# Nanobody interface with a HEPN domain-containing protein

The target is a HEPN domain-containing protein from Pseudomonadota.

Target sequence: MQDAKLESLSPESRFDLAYNAAHALSLAALRQCGYRSDNRYLVFQCLKHTLGLPPQKWRVLDQAHRKRNLAEYEGFIDVDESLLSSLIRVTDEINALVEAMP

Starting nanobody (both chains numbered sequentially): QVQLVESGGGLVQAGGSLRLSCTASGRTDDIPLQAWFRQAPGKERDRVSAILVNVGRTWYHDSVKGRFTISRDNAKNTVYLQMNSLKPEDTAVYYCAAIEWSDYSSTRPYYYWGQGTQVTVSS

Structure prediction before any mutation:
């Protein structure tokens, strides 16, 4: 997450770093509960059960996931600054809970 | 703002039990996690137990597993720490702490802290 906050990076690079951090933390939360999954989207969906993530925050991850899938098809990410800021914020919150529940 | 008030500390003989309470007030609807920490004289503050209040998932430090139980009464906004089979090394100031979801923070969420309650276990 620290690199995603570096404003010298392009918005696309910051988005990729934040998204990958959110995925890694969501996987860590799933493993804390004794589960595993190779499905990236399923790992995000489980956050309501692993950490109690409310719908408004899950919606941010859902939007980021869809944006990243579109970028794989088109070869670039069209980064909305509002989505990027929200993604960084939700990722930091998930990190705090994952670290509090080792 | 969230305010946390601990109660239930005191003096107890080894092998005895105490139940600590932590009542939350203020803006409590955005608190996903509450925890108990303790600080013994001359030692760092250590996390003893935690609970994800909306899903009921709990964590315990290895030194207290099987002896301590964390729980929550959502109707009372109160988290409890039931401490059984107390040992002299459990002597410490016990702190209640909470993590808040924040729509306004661009930084890490913060623990809010109570003022602490003393637990003394005599041999």
């Amino acid at each position: 997450m620290q690199d995603a906050k570096l404003e010298s990076l392009s918005p696309e690079s910051r988005f990729d770093l934040a998204y990958n951090a959110a995925h890694a933390l969501s996987l860590a939360a799933l493993r804390q509960c004794g589960y595993r999954s190779d499905n990236r989207y399923l790992v995000f969906q489980c956050l309501k059960h692993t950490l109690g993530l409310p719908p408004q925050k899950w919606r941010v991850l859902d939007q980021a996931h869809r944006k990243r899938n579109l970028a794989e098809y088109e070869g670039f990410i069209d980064v909305d600054e509002s989505l990027l800021s929200s993604l960084i914020r939700v990722t930091d919150e998930i990190n705090a809970l994952v670290e509090a529940m080792p | 703002q969230v305010q946390l008030v601990e109660s239930g500390g005191g003096l107890v003989q080894a092998g005895g039990s105490l139940r600590l309470s932590c009542t939350a007030s203020g803006r409590t609807d955005d608190i996903p996690l509450q925890a108990w920490f303790r600080q013994a004289p001359g030692k760092e503050r250590d996390r003893v137990s935690a609970i994800l209040v909306n899903v009921g998932r709990t964590w315990y430090h290895d030194s207290v597993k099987g002896r301590f139980t964390i729980s929550r009464d959502n109707a009372k906004n109160t988290v409890y720490l039931q401490m059984n089979s107390l040992k002299p090394e459990d002597t410490a100031v016990y702190y209640c702490a909470a993590i808040e979801w924040s729509d306004y923070s661009s930084t890490r969420p913060y623990y809010y802290w109570g003022q602490g309650t003393q637990v003394t276990v005599s041999s």

All structures and outcomes here are computed, and none has been checked by experiment.

## CDR2 and CDR3

After L52P/P109M, the predicted affinity for the target is much lower, so the starting design stays as the template. In it, binder L52 in CDR2 rests against target L51, L97 and M101, and P109 in CDR3 meets target A96. The mutant cannot be placed reliably. Adding or removing proline can reshape a loop, but the two effects are not separated here.

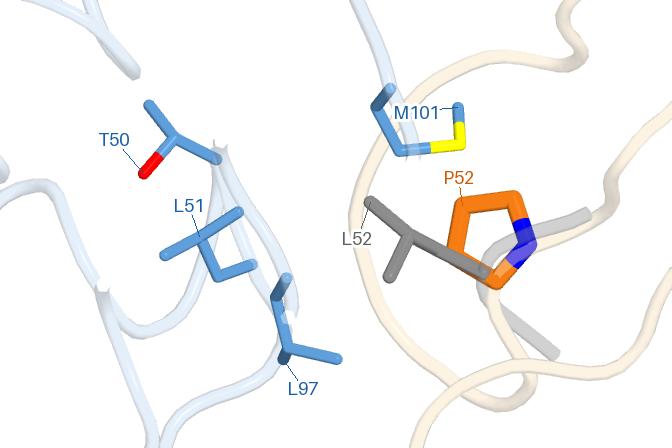
L52P, overlaid on the earlier pose near target L51, L97 and M101, with the old side chain gray, the new one orange and target residues blue. Each close-up shows one of several predicted models, with close polar atoms joined by dashes; the text goes by what most predictions agree on, which may be fewer bonds.

In the model, W101Y strongly destabilizes the complex and is dropped. The template's CDR3 tryptophan spans target L53, P54, K57, E93 and L97, whereas the tyrosine mutant has no dependable docking position. A smaller, more polar ring may be unable to cover this patch.

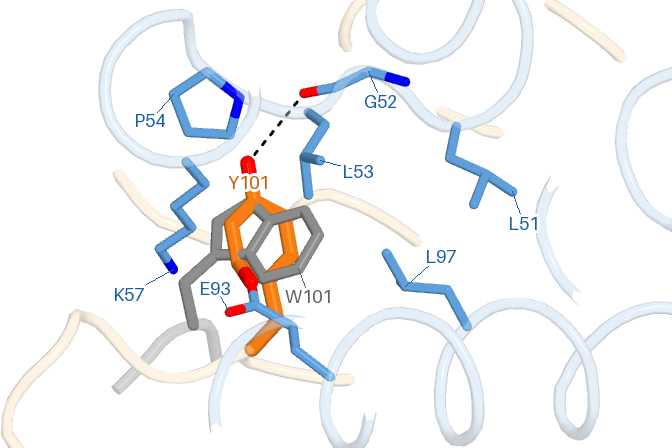
W101Y with target L53, P54, K57, E93 and L97.

Per the model, Y104G probably enhances recognition of the target, and this mutant becomes the template. The CDR3 tyrosine makes no consistent contact, and glycine only grazes target R89. Nearby, binder S102 gains contact with target R89 and P109 with target D92, while framework R47 loses its packing against target A100. Glycine may let the loop settle closer to the helix.

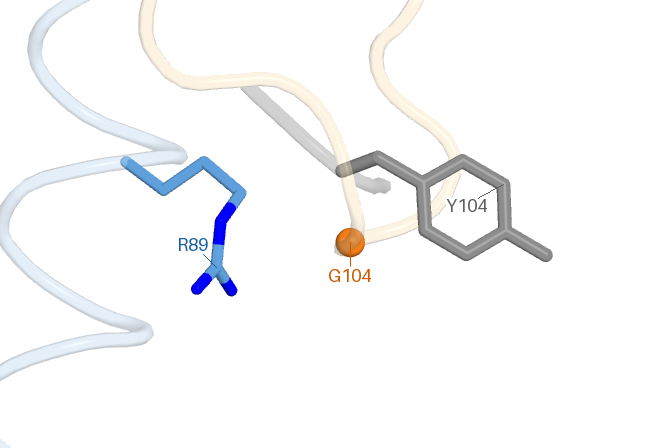
Y104G beside target R89.

After A50L, the predicted affinity is lower, and alanine stays. Leucine turns a faint CDR2 contact with target A100 and M101 into real packing, but binder L33 loses target A100 and W59 loses target M101. The extra bulk seems to displace useful neighbors.

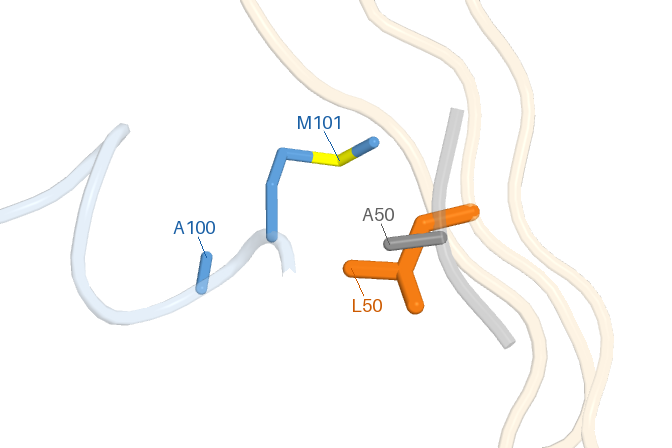
A50L beside target A100 and M101.

R108Y stabilizes the modelled complex and joins Y104G in the template. The CDR3 arginine only skims target D92, while tyrosine lies along D92, E93 and A96. Binder N54 also gains a hydrogen bond to the backbone of target G52, though I99 draws away from target A96 and L97. Despite the acidic surroundings, a broad ring appears more useful here than a positive charge.

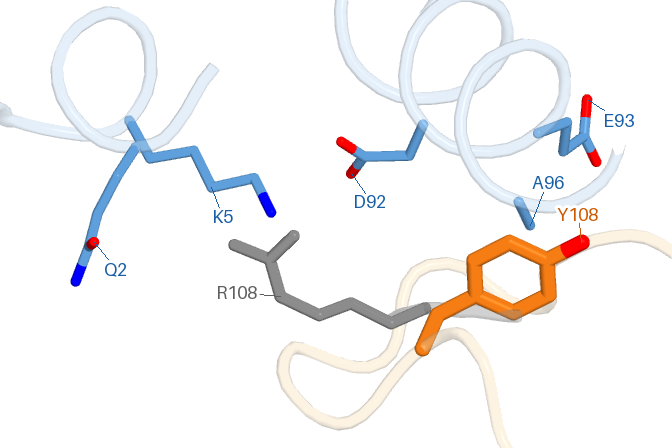
R108Y with target D92, E93 and A96.

## Binder positions 52, 102 and 108

Per the model, L52I/S102A probably impairs recognition, and neither edit is kept. Isoleucine retains target L51 and M101 but misses L97. In CDR3, alanine keeps serine's backbone hydrogen bond to target E93 and touches R89, but loses the backbone bond to R89 and the packing against E93. Either edit could be responsible.

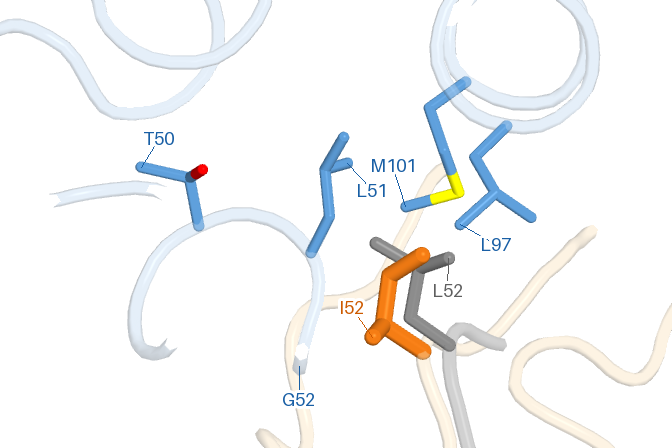
L52I among target L51, L97 and M101.

After Y108N, the computed affinity is lower, so tyrosine stays. Asparagine holds no lasting contact where the ring covers target D92, E93 and A96, probably because it is too short. In CDR2, binder N54 and V55 also let go of target G52 and L51, respectively.

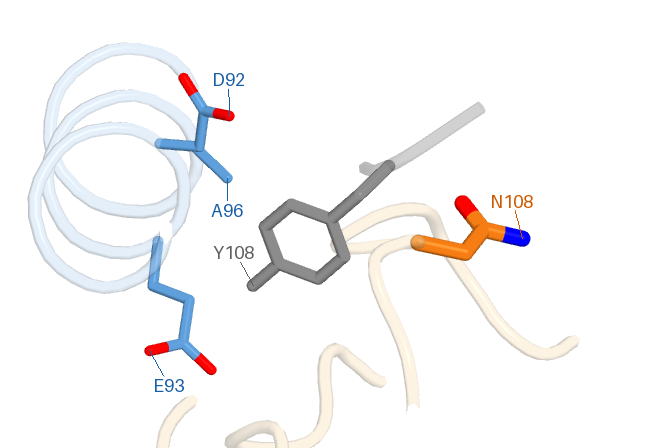
Y108N near target D92, E93 and A96.

Y108M is predicted to destabilize the complex and is also set aside. Methionine reaches target D92 but not E93 or A96, and the same CDR2 contacts disappear. Together with arginine and asparagine, this suggests that the position needs a flat surface more than mere length.

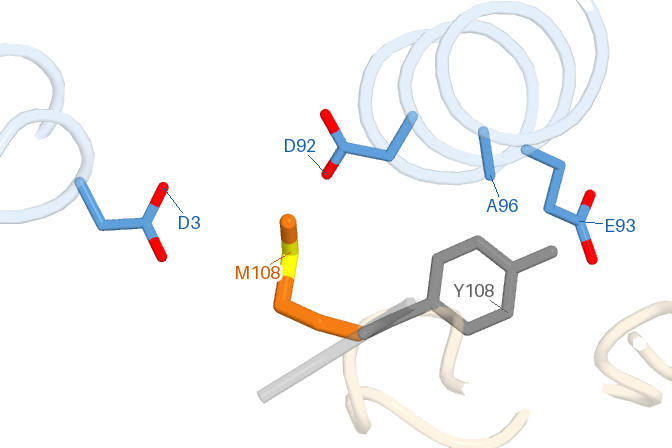
Y108M near target D92, E93 and A96.

## Binder positions 57, 99 and 101 and their neighbors

Per the model, W101V probably impairs recognition severely, and the template keeps tryptophan. Valine retains target E93 but gives up L53, P54, K57 and L97. Binder S102 also loses its hold on target E93, suggesting that the large ring helps position the adjoining backbone.

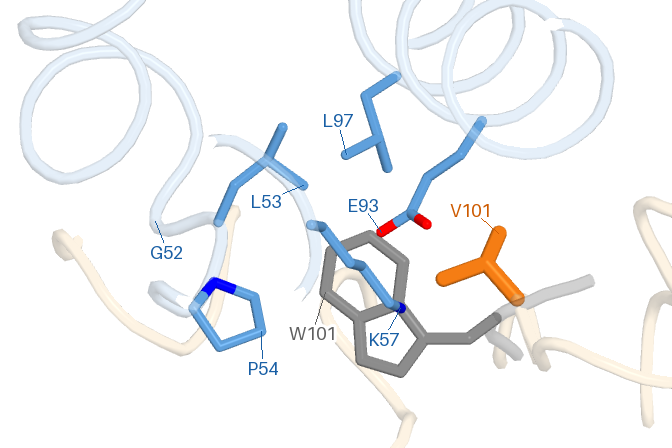
W101V with target L53, P54, K57, E93 and L97.

After R57Y/P109I, the predicted affinity is much lower, and both edits are discarded. In the template, CDR2 R57 hydrogen-bonds to target Q32 and the T50 backbone and leans against C33 and M101, while binder P109 meets target A96. No convincing arrangement emerges for the mutant. Tyrosine is unlikely to reproduce arginine's bonds, but the proline replacement may also contribute.

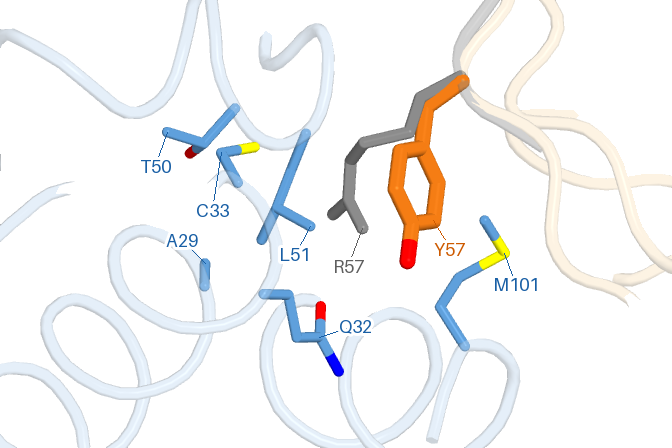
R57Y, overlaid on the earlier pose near target Q32, C33, T50 and M101.

I99M/S102D leaves the modelled stability about unchanged and is not carried forward. In CDR3, methionine lies against target A96 and L97, where isoleucine only brushes A96 and A100. Aspartate keeps serine's backbone bond to target E93 and trades the one to R89 for packing, without forming a salt bridge. Gains and losses may cancel.

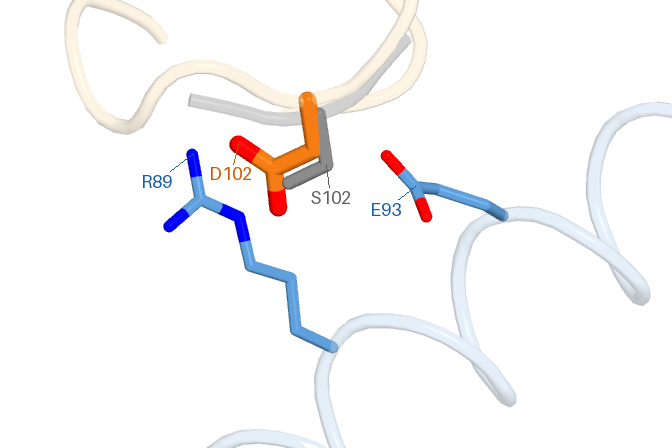
S102D beside target R89 and E93.

Per the model, R57M probably impairs recognition greatly, so arginine stays. Methionine touches target Q32 and C33, but its side chain cannot donate the hydrogen bonds to Q32 and the T50 backbone. The nanobody shifts, with binder L52 leaving target L97 and N54 leaving target G52. Arginine's polar tip appears to fix the orientation.

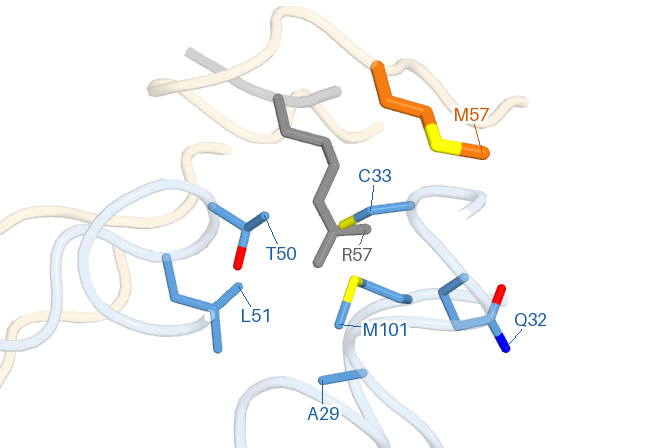
R57M with target Q32, C33, T50 and M101.

## CDR1 and the CDR2 tip

After L33S, the expected affinity is lower, and the edit is dropped. The CDR1 leucine nestles among target L97, A100 and M101, while serine makes only glancing contact with L97 and A100. Binder Y108 also loses target D92 and E93. A small polar side chain probably leaves this hydrophobic patch underfilled.

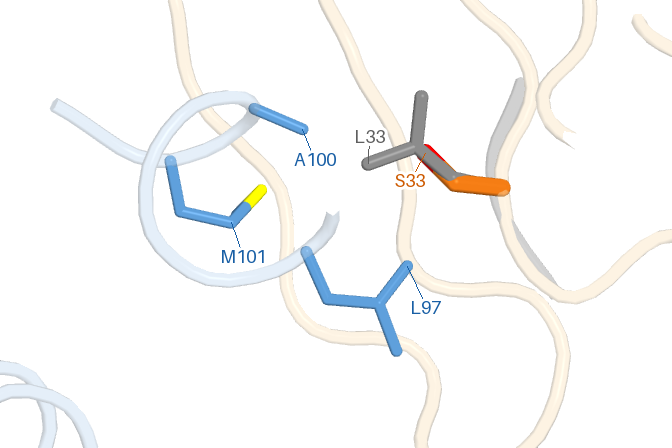
L33S near target L97, A100 and M101.

V55I/P109M leaves the predicted complex about as stable, and the template is unchanged. In CDR2, valine touches target H49 and L51, whereas isoleucine covers T50, L51 and G52. Methionine extends binder position 109 from target A96 to D92 and E93, but binder Y108 loses those same acidic residues. The CDR3 neighbors may be competing for one surface.

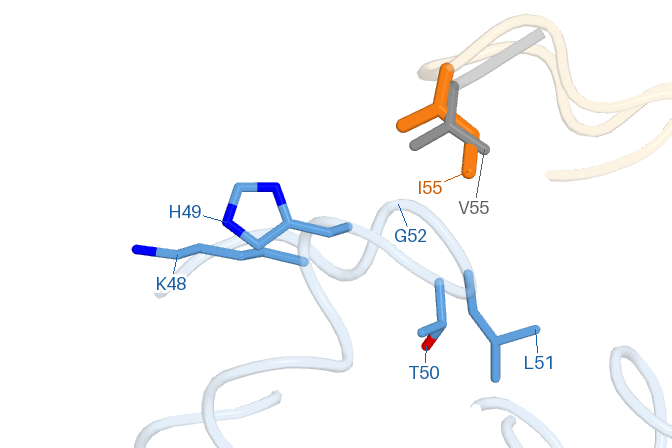
V55I beside target H49, T50, L51 and G52.

Per the model, P32A/V55I probably enhances recognition, and both edits enter the template. In CDR1, alanine keeps proline's contact with target L97, and isoleucine again lies along target T50, L51 and G52. Binder I99 gains target L97, W101 gains target G52, and S102 forms a backbone hydrogen bond to target K57, although R47 and Y108 lose some packing. The loops may seat better, but neither edit is tested alone, so the credit is shared.

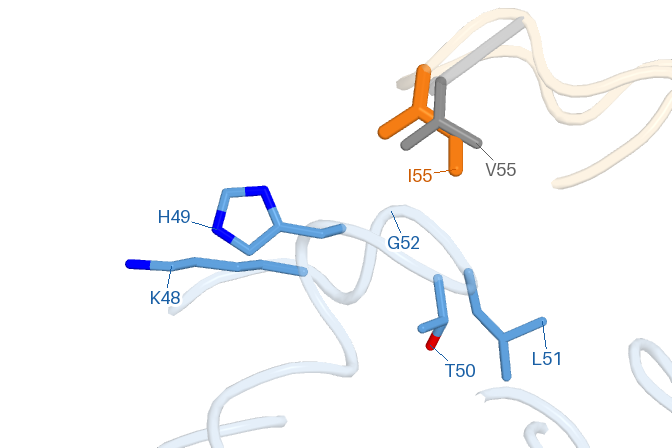
V55I, from the P32A/V55I mutant, beside target H49, T50, L51 and G52.

## CDR3 and binder position 59

After W101L, the predicted affinity is lower, so tryptophan remains. Leucine reaches target K57 and E93 but misses G52, L53, P54 and L97. Like tyrosine and valine, it seems too small to bridge the target's loop and helix. Its penalty is milder, though the template differs.

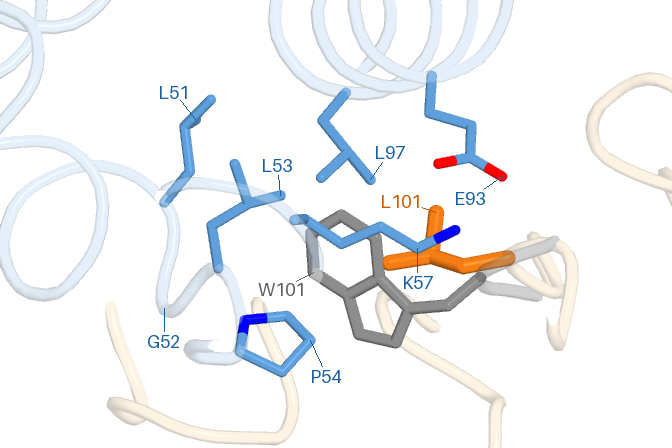
W101L with target G52, L53, P54, K57, E93 and L97.

I99G greatly destabilizes the modelled complex and is not kept. Isoleucine touches target L97, while glycine makes no persistent contact. Binder A32, L33 and W101 lose target L97, A100 and E93, respectively. The side chain probably braces its neighbors, a job that methionine may also manage in I99M/S102D.

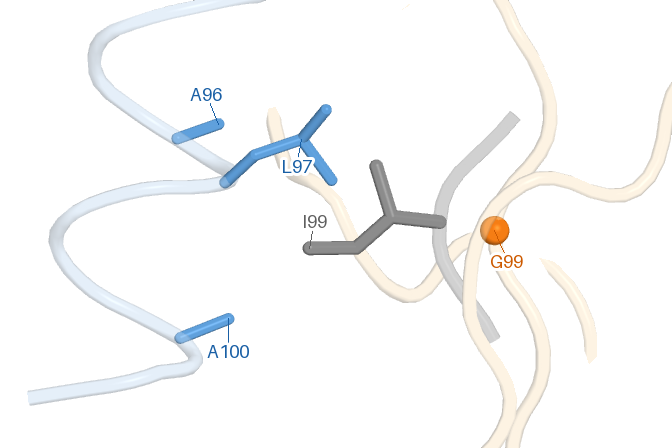
I99G near target A96, L97 and A100.

Per the model, S105D probably leaves recognition intact, and the template keeps serine. This CDR3 position goes from grazing target R89 to bonding with it through the backbone, but binder G104 loses its own backbone bond to R89. The bond effectively moves along the loop, and the added charge forms no salt bridge.

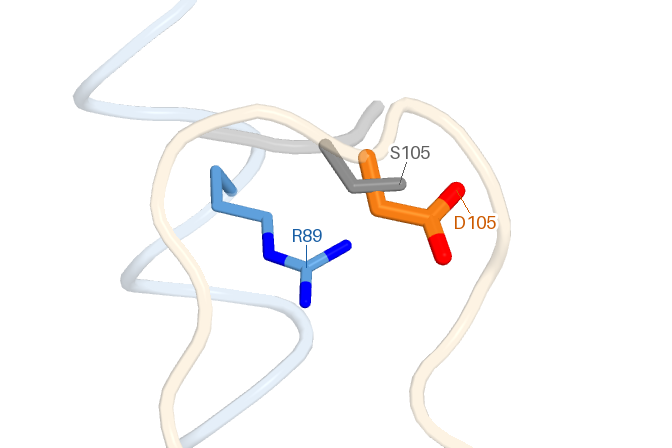
S105D beside target R89.

After W59L, the predicted affinity is much lower, and the edit is discarded. Leucine in CDR2 still touches target M101 and P102, as tryptophan does. However, binder L33 loses target M101 and L52 loses target L97 and M101, and new framework contacts from F37 and R47 do not compensate. The large ring probably holds the cluster around target M101 together.

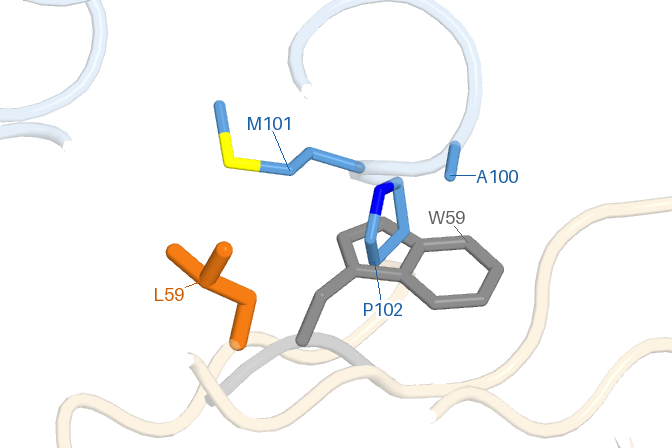
W59L with target A100, M101 and P102.

## The whole interface

The best design is P32A/V55I/Y104G/R108Y. It is predicted to bind much better than the start, with a confidently modelled interface.

Final sequence: QVQLVESGGGLVQAGGSLRLSCTASGRTDDIALQAWFRQAPGKERDRVSAILVNIGRTWYHDSVKGRFTISRDNAKNTVYLQMNSLKPEDTAVYYCAAIEWSDGSSTYPYYYWGQGTQVTVSS

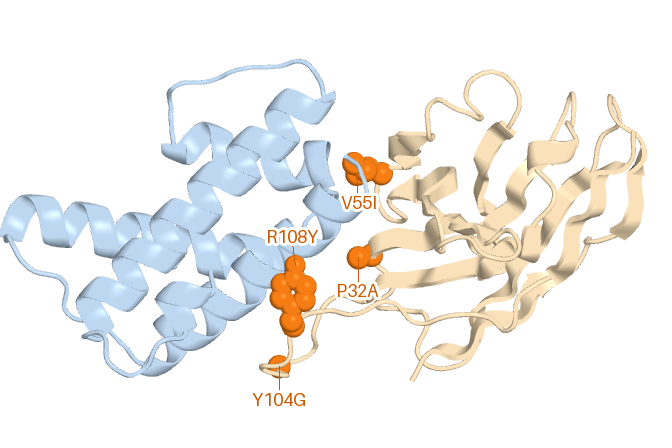
The final complex, with the target pale blue, the binder pale orange and side chains that differ from the start as orange spheres.

The predictions favor a hydrophobic cluster around target L97, A100 and M101, built from binder L33, L52, W59 and I99, with A50 left small. They favor tryptophan at binder 101 to span the target's G52–P54 stretch, K57, E93 and L97, and arginine at 57 to hydrogen-bond to target Q32 and the T50 backbone.

Along the target helix from R89 to A96, they favor glycine at binder 104 and tyrosine at 108, which in the final design contacts target D92 and A96 and hydrogen-bonds to N95. Binder A32 and I55 are favored as a pair.

The edits to avoid, by these predictions, are those that shrink either interface tryptophan, strip the hydrophobic side chains from binder 33 or 99, crowd 50, or remove the hydrogen-bonding tip at 57. Mutants that put aspartate near target R89 show no predicted gain.